# Mutational analysis of a minibinder against UPF0102 protein SAMN02745752_00270

The target was the UPF0102 protein SAMN02745752_00270, possibly a single domain of it. The site ran along a helical stretch from His75 to Gly90, through the following loop, and onto strand residues Cys98 and Phe100, with Arg39 and Met40 on a separate loop. All structures and binding effects described here were computed, and none was measured.

Target sequence: MKDQGKISRQIIGQQAEAVACSYLLNHGLQLVEKNFRCRMGEIDLIMRDGQQLVFVEVRFRSSSAYGGAAASINHNKQLKLQRAAAFYLGRLNTQPACRFDAVTLSPDSSGNPLCDNWIKNAF

Starting binder: YKGYKKFAIYLAVKSYRLVMRVAEEDEDESEVEENAELNYELFKILLKAFKEEDDDSEEHKRMIRLLERTIRRLKRLIRRLRRRRRRRRR

The 90-residue binder met the site with its first two helices. Mutations always refer to the binder, and each mutant was made from and compared with the baseline, the best design up to that point.

## The N-terminus and the face around target Arg83

The first mutant combined K2F and L38V. Binder Lys2 had no steady contact, while Leu38 packed against target Arg39 and Arg83. The mutant's predicted grip was looser than before. It could not be placed reliably, though the shorter valine may have covered the arginines' aliphatic stems less well.

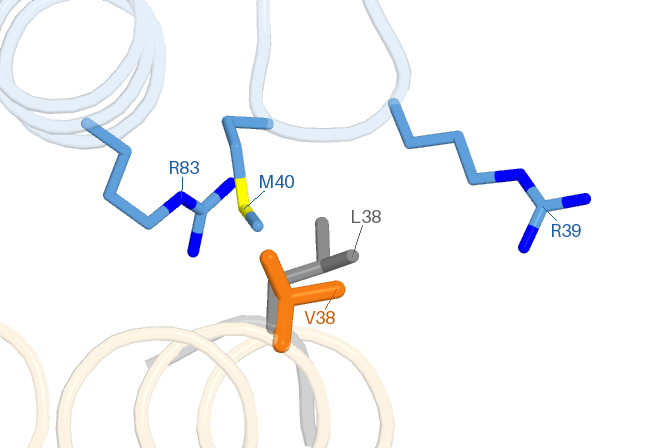
L38V near target Arg39, Met40 and Arg83, with the old side chain gray, the new one orange and target residues blue. Dashes in these pictures mark polar contacts in a single prediction; the discussion ignores those that don't recur across predictions.

Y1T and S15Y replaced binder Tyr1, which had no lasting contact, and Ser15, which grazed target Leu79, Gln82 and Arg83. Predicted binding was severely impaired. No dependable pose emerged; a tyrosine ring may have been too bulky so close to the target helix.

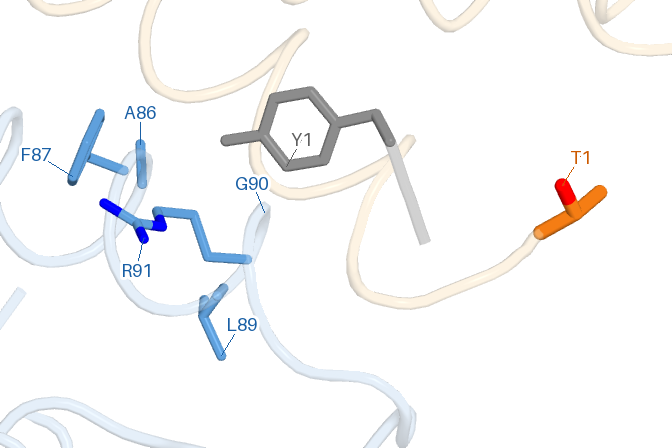
Y1T, laid onto the earlier design's pose, with target Ala86, Phe87, Leu89, Gly90 and Arg91.

G3M was paired with L38Q. Binder Gly3 brushed target Gln95, and Leu38 lay against Arg39 and Arg83. Computed affinity was compromised, and the binding geometry was uncertain. As with valine, losing leucine's nonpolar fit was a possible cause.

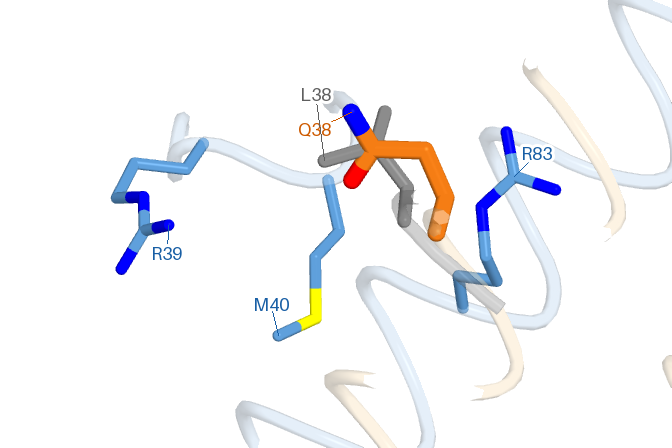
L38Q with target Arg39, Met40 and Arg83.

G3N and N39A altered the same glycine and binder Asn39, which packed against and hydrogen-bonded to target Arg83. They yielded a binder predicted to grip far less firmly than the baseline. The complex was poorly defined. Alanine could not have kept the side-chain hydrogen bond, but replacing the flexible glycine may also have mattered.

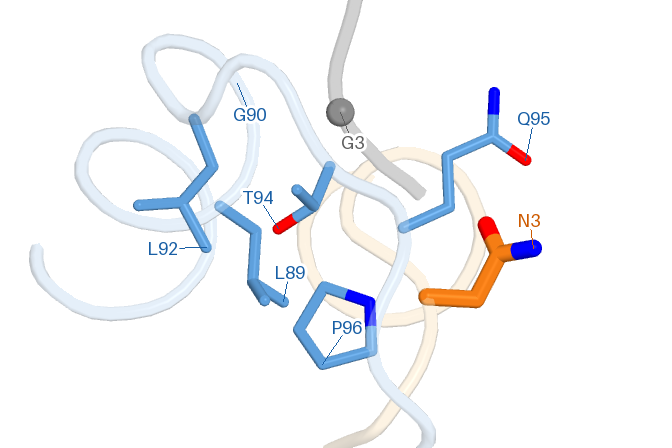
G3N, laid onto the earlier design's pose, with target Leu89, Gly90, Leu92, Gln95 and Pro96.

## Around target Asn76 and Leu79

S15A and L18T changed binder Ser15, in light contact with the target helix, and Leu18, which rested on target Leu79. The modelled grip was looser. With no trustworthy pose, the loss could not be assigned to either mutation.

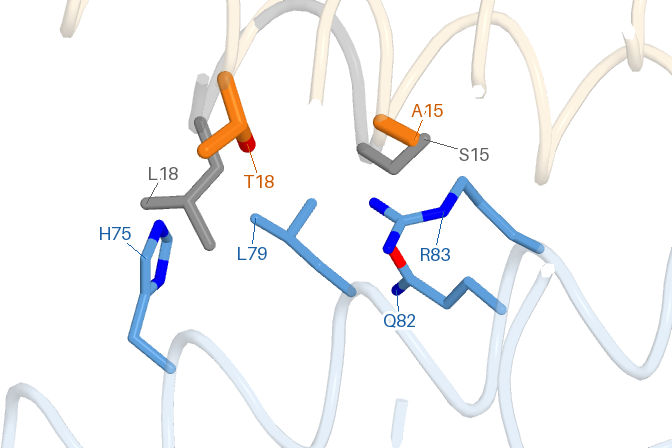
L18T and S15A with target His75, Leu79, Gln82 and Arg83.

E31V and N35W replaced binder Glu31, which grazed target Asn76, and Asn35, which hydrogen-bonded to Asn76 and Arg83. Binding was predicted to be greatly impaired. The model settled on no clear arrangement, perhaps because two hydrophobic residues, one very large, now faced a polar patch.

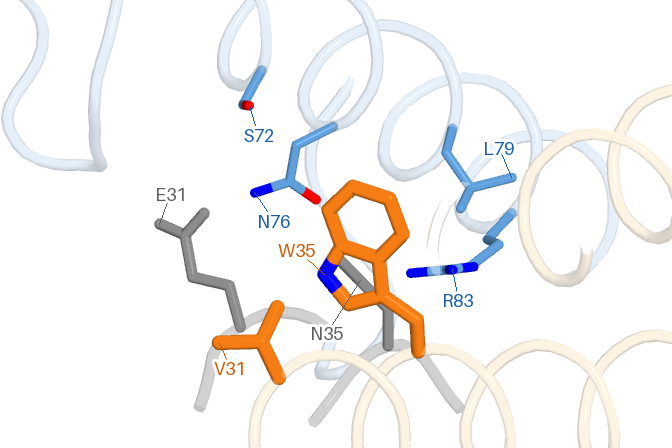
N35W and E31V with target Ser72, Asn76, Leu79 and Arg83.

N35D changed that hydrogen-bonding asparagine again, alongside E68R on the binder's third helix, where Glu68 had no steady contact. Predicted affinity fell. Asp35 formed a salt bridge with target Arg83 but lost the bond to Asn76, and Arg68 stayed unengaged. The pose shifted, adding packing on target Met40 and Phe87 while breaking the salt bridge from binder Glu41 to target Arg39. The new charge pair apparently did not offset the losses.

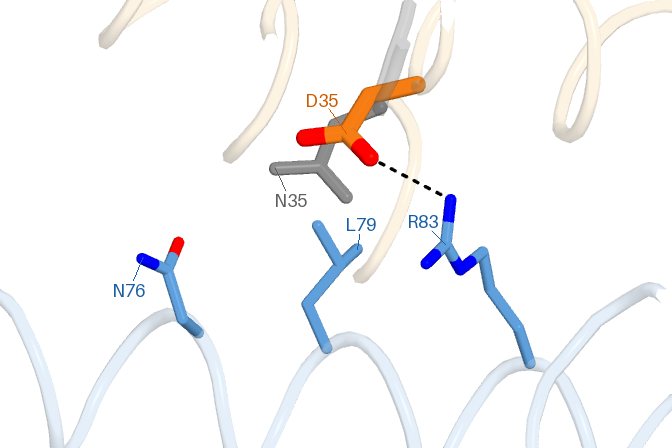
N35D with target Asn76, Leu79 and Arg83.

L18T and V19L changed binder Leu18 and Val19, both of which packed against target Leu79. The resulting binder was predicted to grip far more firmly and became the baseline. Thr18 contacted target His75, Gln78 and Leu79 and hydrogen-bonded to Gln82, while Leu19 stayed on Leu79. Farther away, binder Phe7 left target Leu89 for Gln95 and Pro96. Threonine's methyl and hydroxyl plausibly suited this partly polar surface. Because L18T had fared worse with S15A, any benefit from it probably depended on Ser15, Leu19 or both.

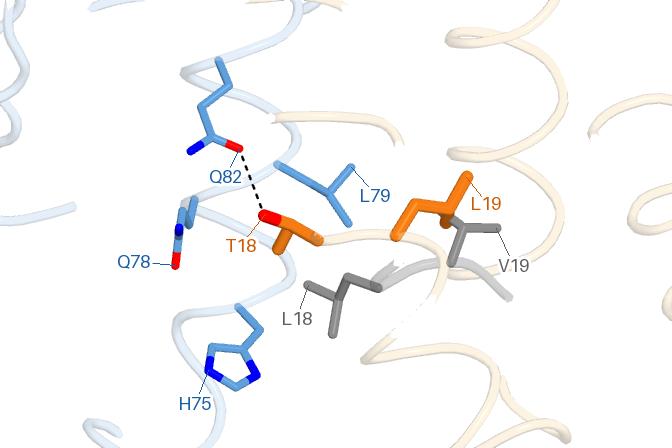
L18T and V19L with target His75, Gln78, Leu79 and Gln82.

## Along the target helix

L38W and N39W replaced binder Leu38, packed against target Arg83, and Asn39, hydrogen-bonded to it. The predicted grip was much looser. No credible pose was obtained, possibly because two indole rings crowded the arginine.

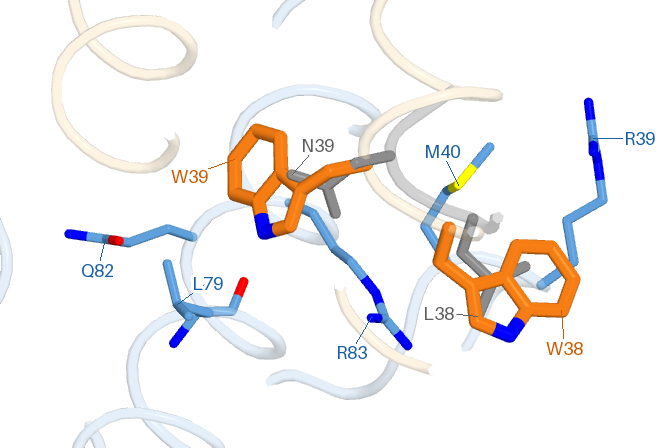
L38W and N39W with target Arg39, Met40, Leu79, Gln82 and Arg83.

L19F and I45V changed binder Leu19, on target Leu79, and Ile45, which skimmed Arg39, Met40 and Phe87. Modelled binding was heavily impaired. Neither new residue kept a steady contact, and backbone hydrogen bonds from binder Phe7 and Ala8 to target Gln95 disappeared. The rigid ring may not have fitted where valine and leucine had, although I45V could have contributed.

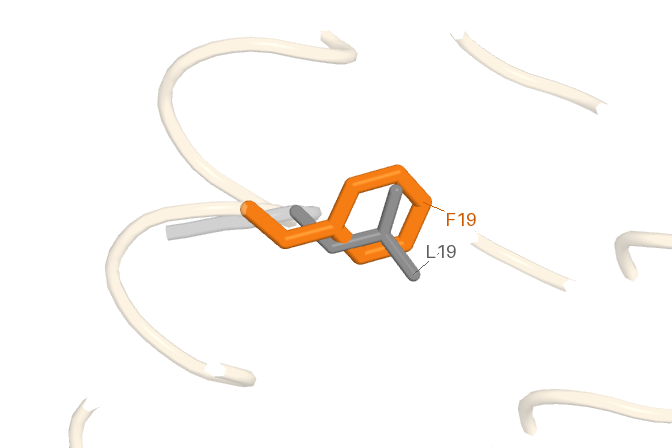
L19F, with the old binder laid onto the new pose and no target residue close enough to draw.

S15I was combined with E31K. In this baseline, binder Ser15 hydrogen-bonded to the backbone of target Leu79 and to Gln82, while Glu31 packed against Asn76 and formed a salt bridge with Lys80. Computed affinity was severely compromised. Ile15 still packed against Gln82 and Arg83 but lost both hydrogen bonds, and Lys31 merely brushed Asn76. Binder Phe7 also left the target loop. Removing the hydroxyl and putting a positive charge near Lys80 were both plausible causes.

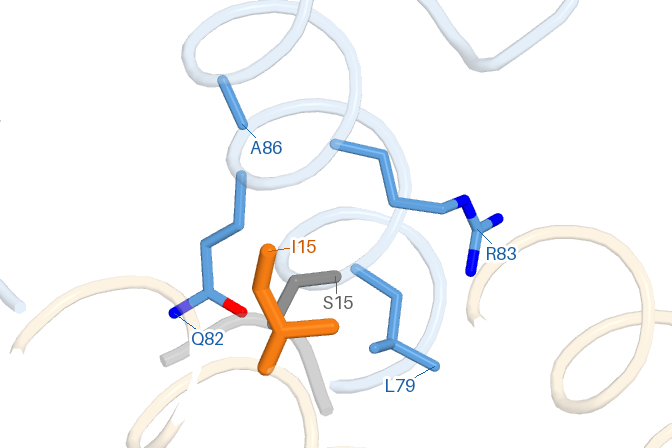
S15I with target Leu79, Gln82, Arg83 and Ala86.

## The target's Gln95 loop and Phe100 patch

F7R and L11V replaced binder Phe7, which lay against target Gln95 and Pro96, and Leu11, which contacted Ala85, Ala86, Leu89, Cys98 and Phe100. They produced a binder expected to grip more firmly, and both were carried into the baseline. Arg7 kept a backbone hydrogen bond to Gln95, added a bond to the Pro96 backbone, and packed against Leu89, Gln95, Ala97 and Cys98. Val11 exchanged Cys98 for Gln82, and binder Asn39 lost its bond to target Arg83. Arginine's long stem and polar tip likely suited the loop, though the two mutations were not separated.

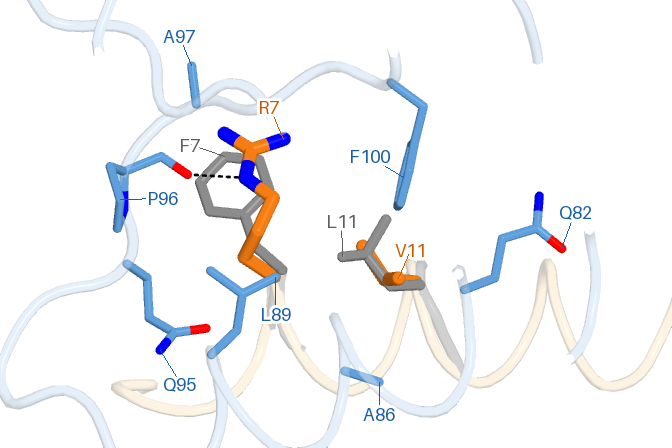
L11V and F7R with target Gln82, Ala86, Leu89, Gln95, Pro96, Ala97 and Phe100.

V11Q and V22N changed binder Val11, in that largely hydrophobic patch, and Val22, on target His75. The predicted grip loosened. Gln11 still packed against Ala86, Leu89, Cys98 and Phe100, but Asn22 only grazed its neighbors. Binder Arg7 lost target Cys98, and Thr18 lost His75. Polar amides probably served less well at these packing positions.

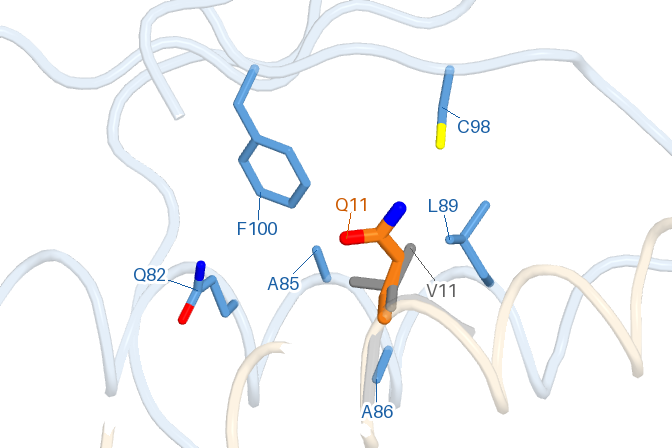
V11Q with target Gln82, Ala85, Ala86, Leu89, Cys98 and Phe100.

## The binder's second helix and its surroundings

E25A and N35Q replaced binder Glu25, marginally touching target His75, and Asn35, which bonded to Asn76 and Arg83 and packed against Leu79. Predicted binding was essentially unchanged, so the baseline stood. Ala25 had no steady contact, and Gln35 kept Leu79 and Arg83 but not Asn76. Binder Asn39 regained its bond to Arg83, while Ser15 lost its bond to Leu79. A neutral amide seemed sufficient at position 35.

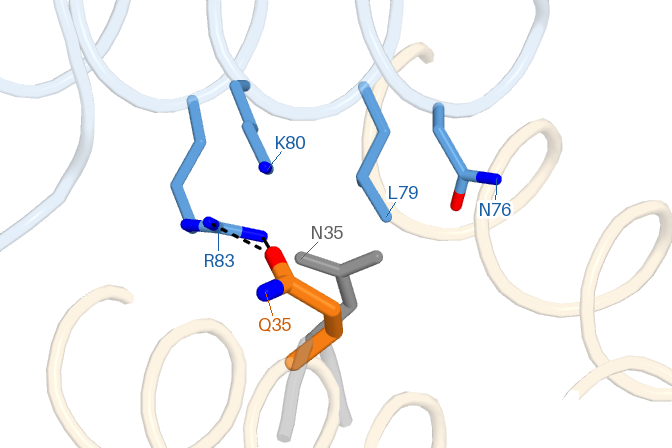
N35Q with target Asn76, Leu79, Lys80 and Arg83.

E41L and L46S changed binder Glu41, salt-bridged to target Arg39, and Leu46, which brushed Gly90. Computed affinity was about the same, and neither mutation was kept. Leu41 packed against Arg39 and Met40, while Ser46 made no lasting contact. The new packing may have compensated for the salt bridge.

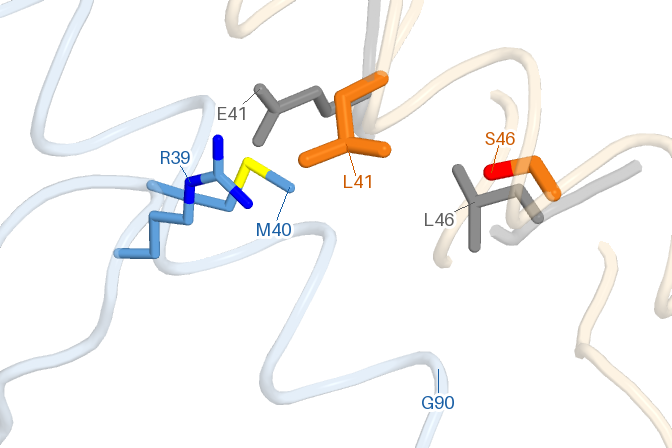
E41L and L46S with target Arg39, Met40 and Gly90.

L42A and L46K replaced binder Leu42, which packed against target Met40, Arg83, Ala86 and Phe87, and the peripheral Leu46. This binder was predicted to grip far less firmly and had no reliable pose. Since position 46 had tolerated serine, losing Leu42's packing was the likelier cause, though a penalty from lysine could not be excluded.

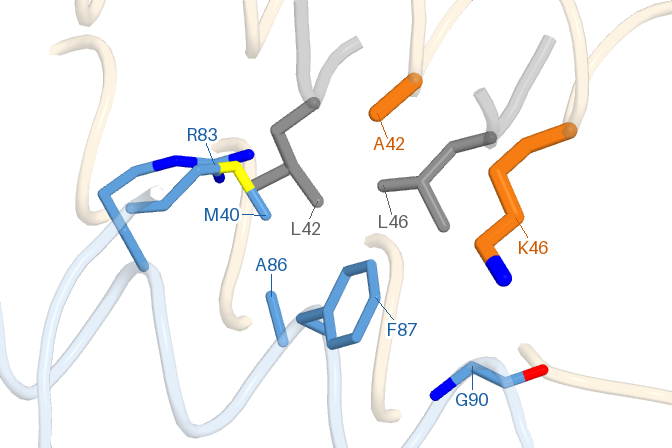
L42A and L46K with target Met40, Arg83, Ala86, Phe87 and Gly90.

## What the target favored

The best design carried F7R, L11V, L18T and V19L. It was predicted to bind far better than the starting design, with a confidently modelled interface.

Final binder: YKGYKKRAIYVAVKSYRTLMRVAEEDEDESEVEENAELNYELFKILLKAFKEEDDDSEEHKRMIRLLERTIRRLKRLIRRLRRRRRRRRR

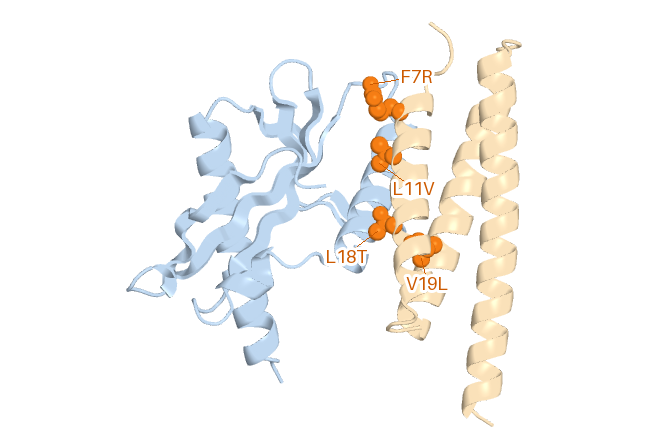
The whole final complex, with the target pale blue, the binder pale orange and side chains that differ from the start shown as orange spheres.

Because mutations came in pairs, preferences at single positions remained inferences. On the binder's first helix, the predictions favored Arg7 reaching the target's Gln95 loop and a compact hydrophobe at position 11 over Ala85, Ala86, Leu89 and Phe100. They also favored small hydroxyl-bearing residues at 15 and 18 near target Gln82, with aliphatic Leu19 on Leu79 and Val22 on His75.

On the second helix, they favored Glu31 opposite target Lys80, a neutral amide at 35 facing Arg83, and leucines at 38 and 42 packing around that arginine. Position 41 accepted glutamate or leucine. The predictions argued against large aromatics at 15, 19, 35, 38 and 39, replacing Ser15 or Gly3, a positive charge at 31, polar amides at 11 and 22, and shortening Leu38 or Leu42.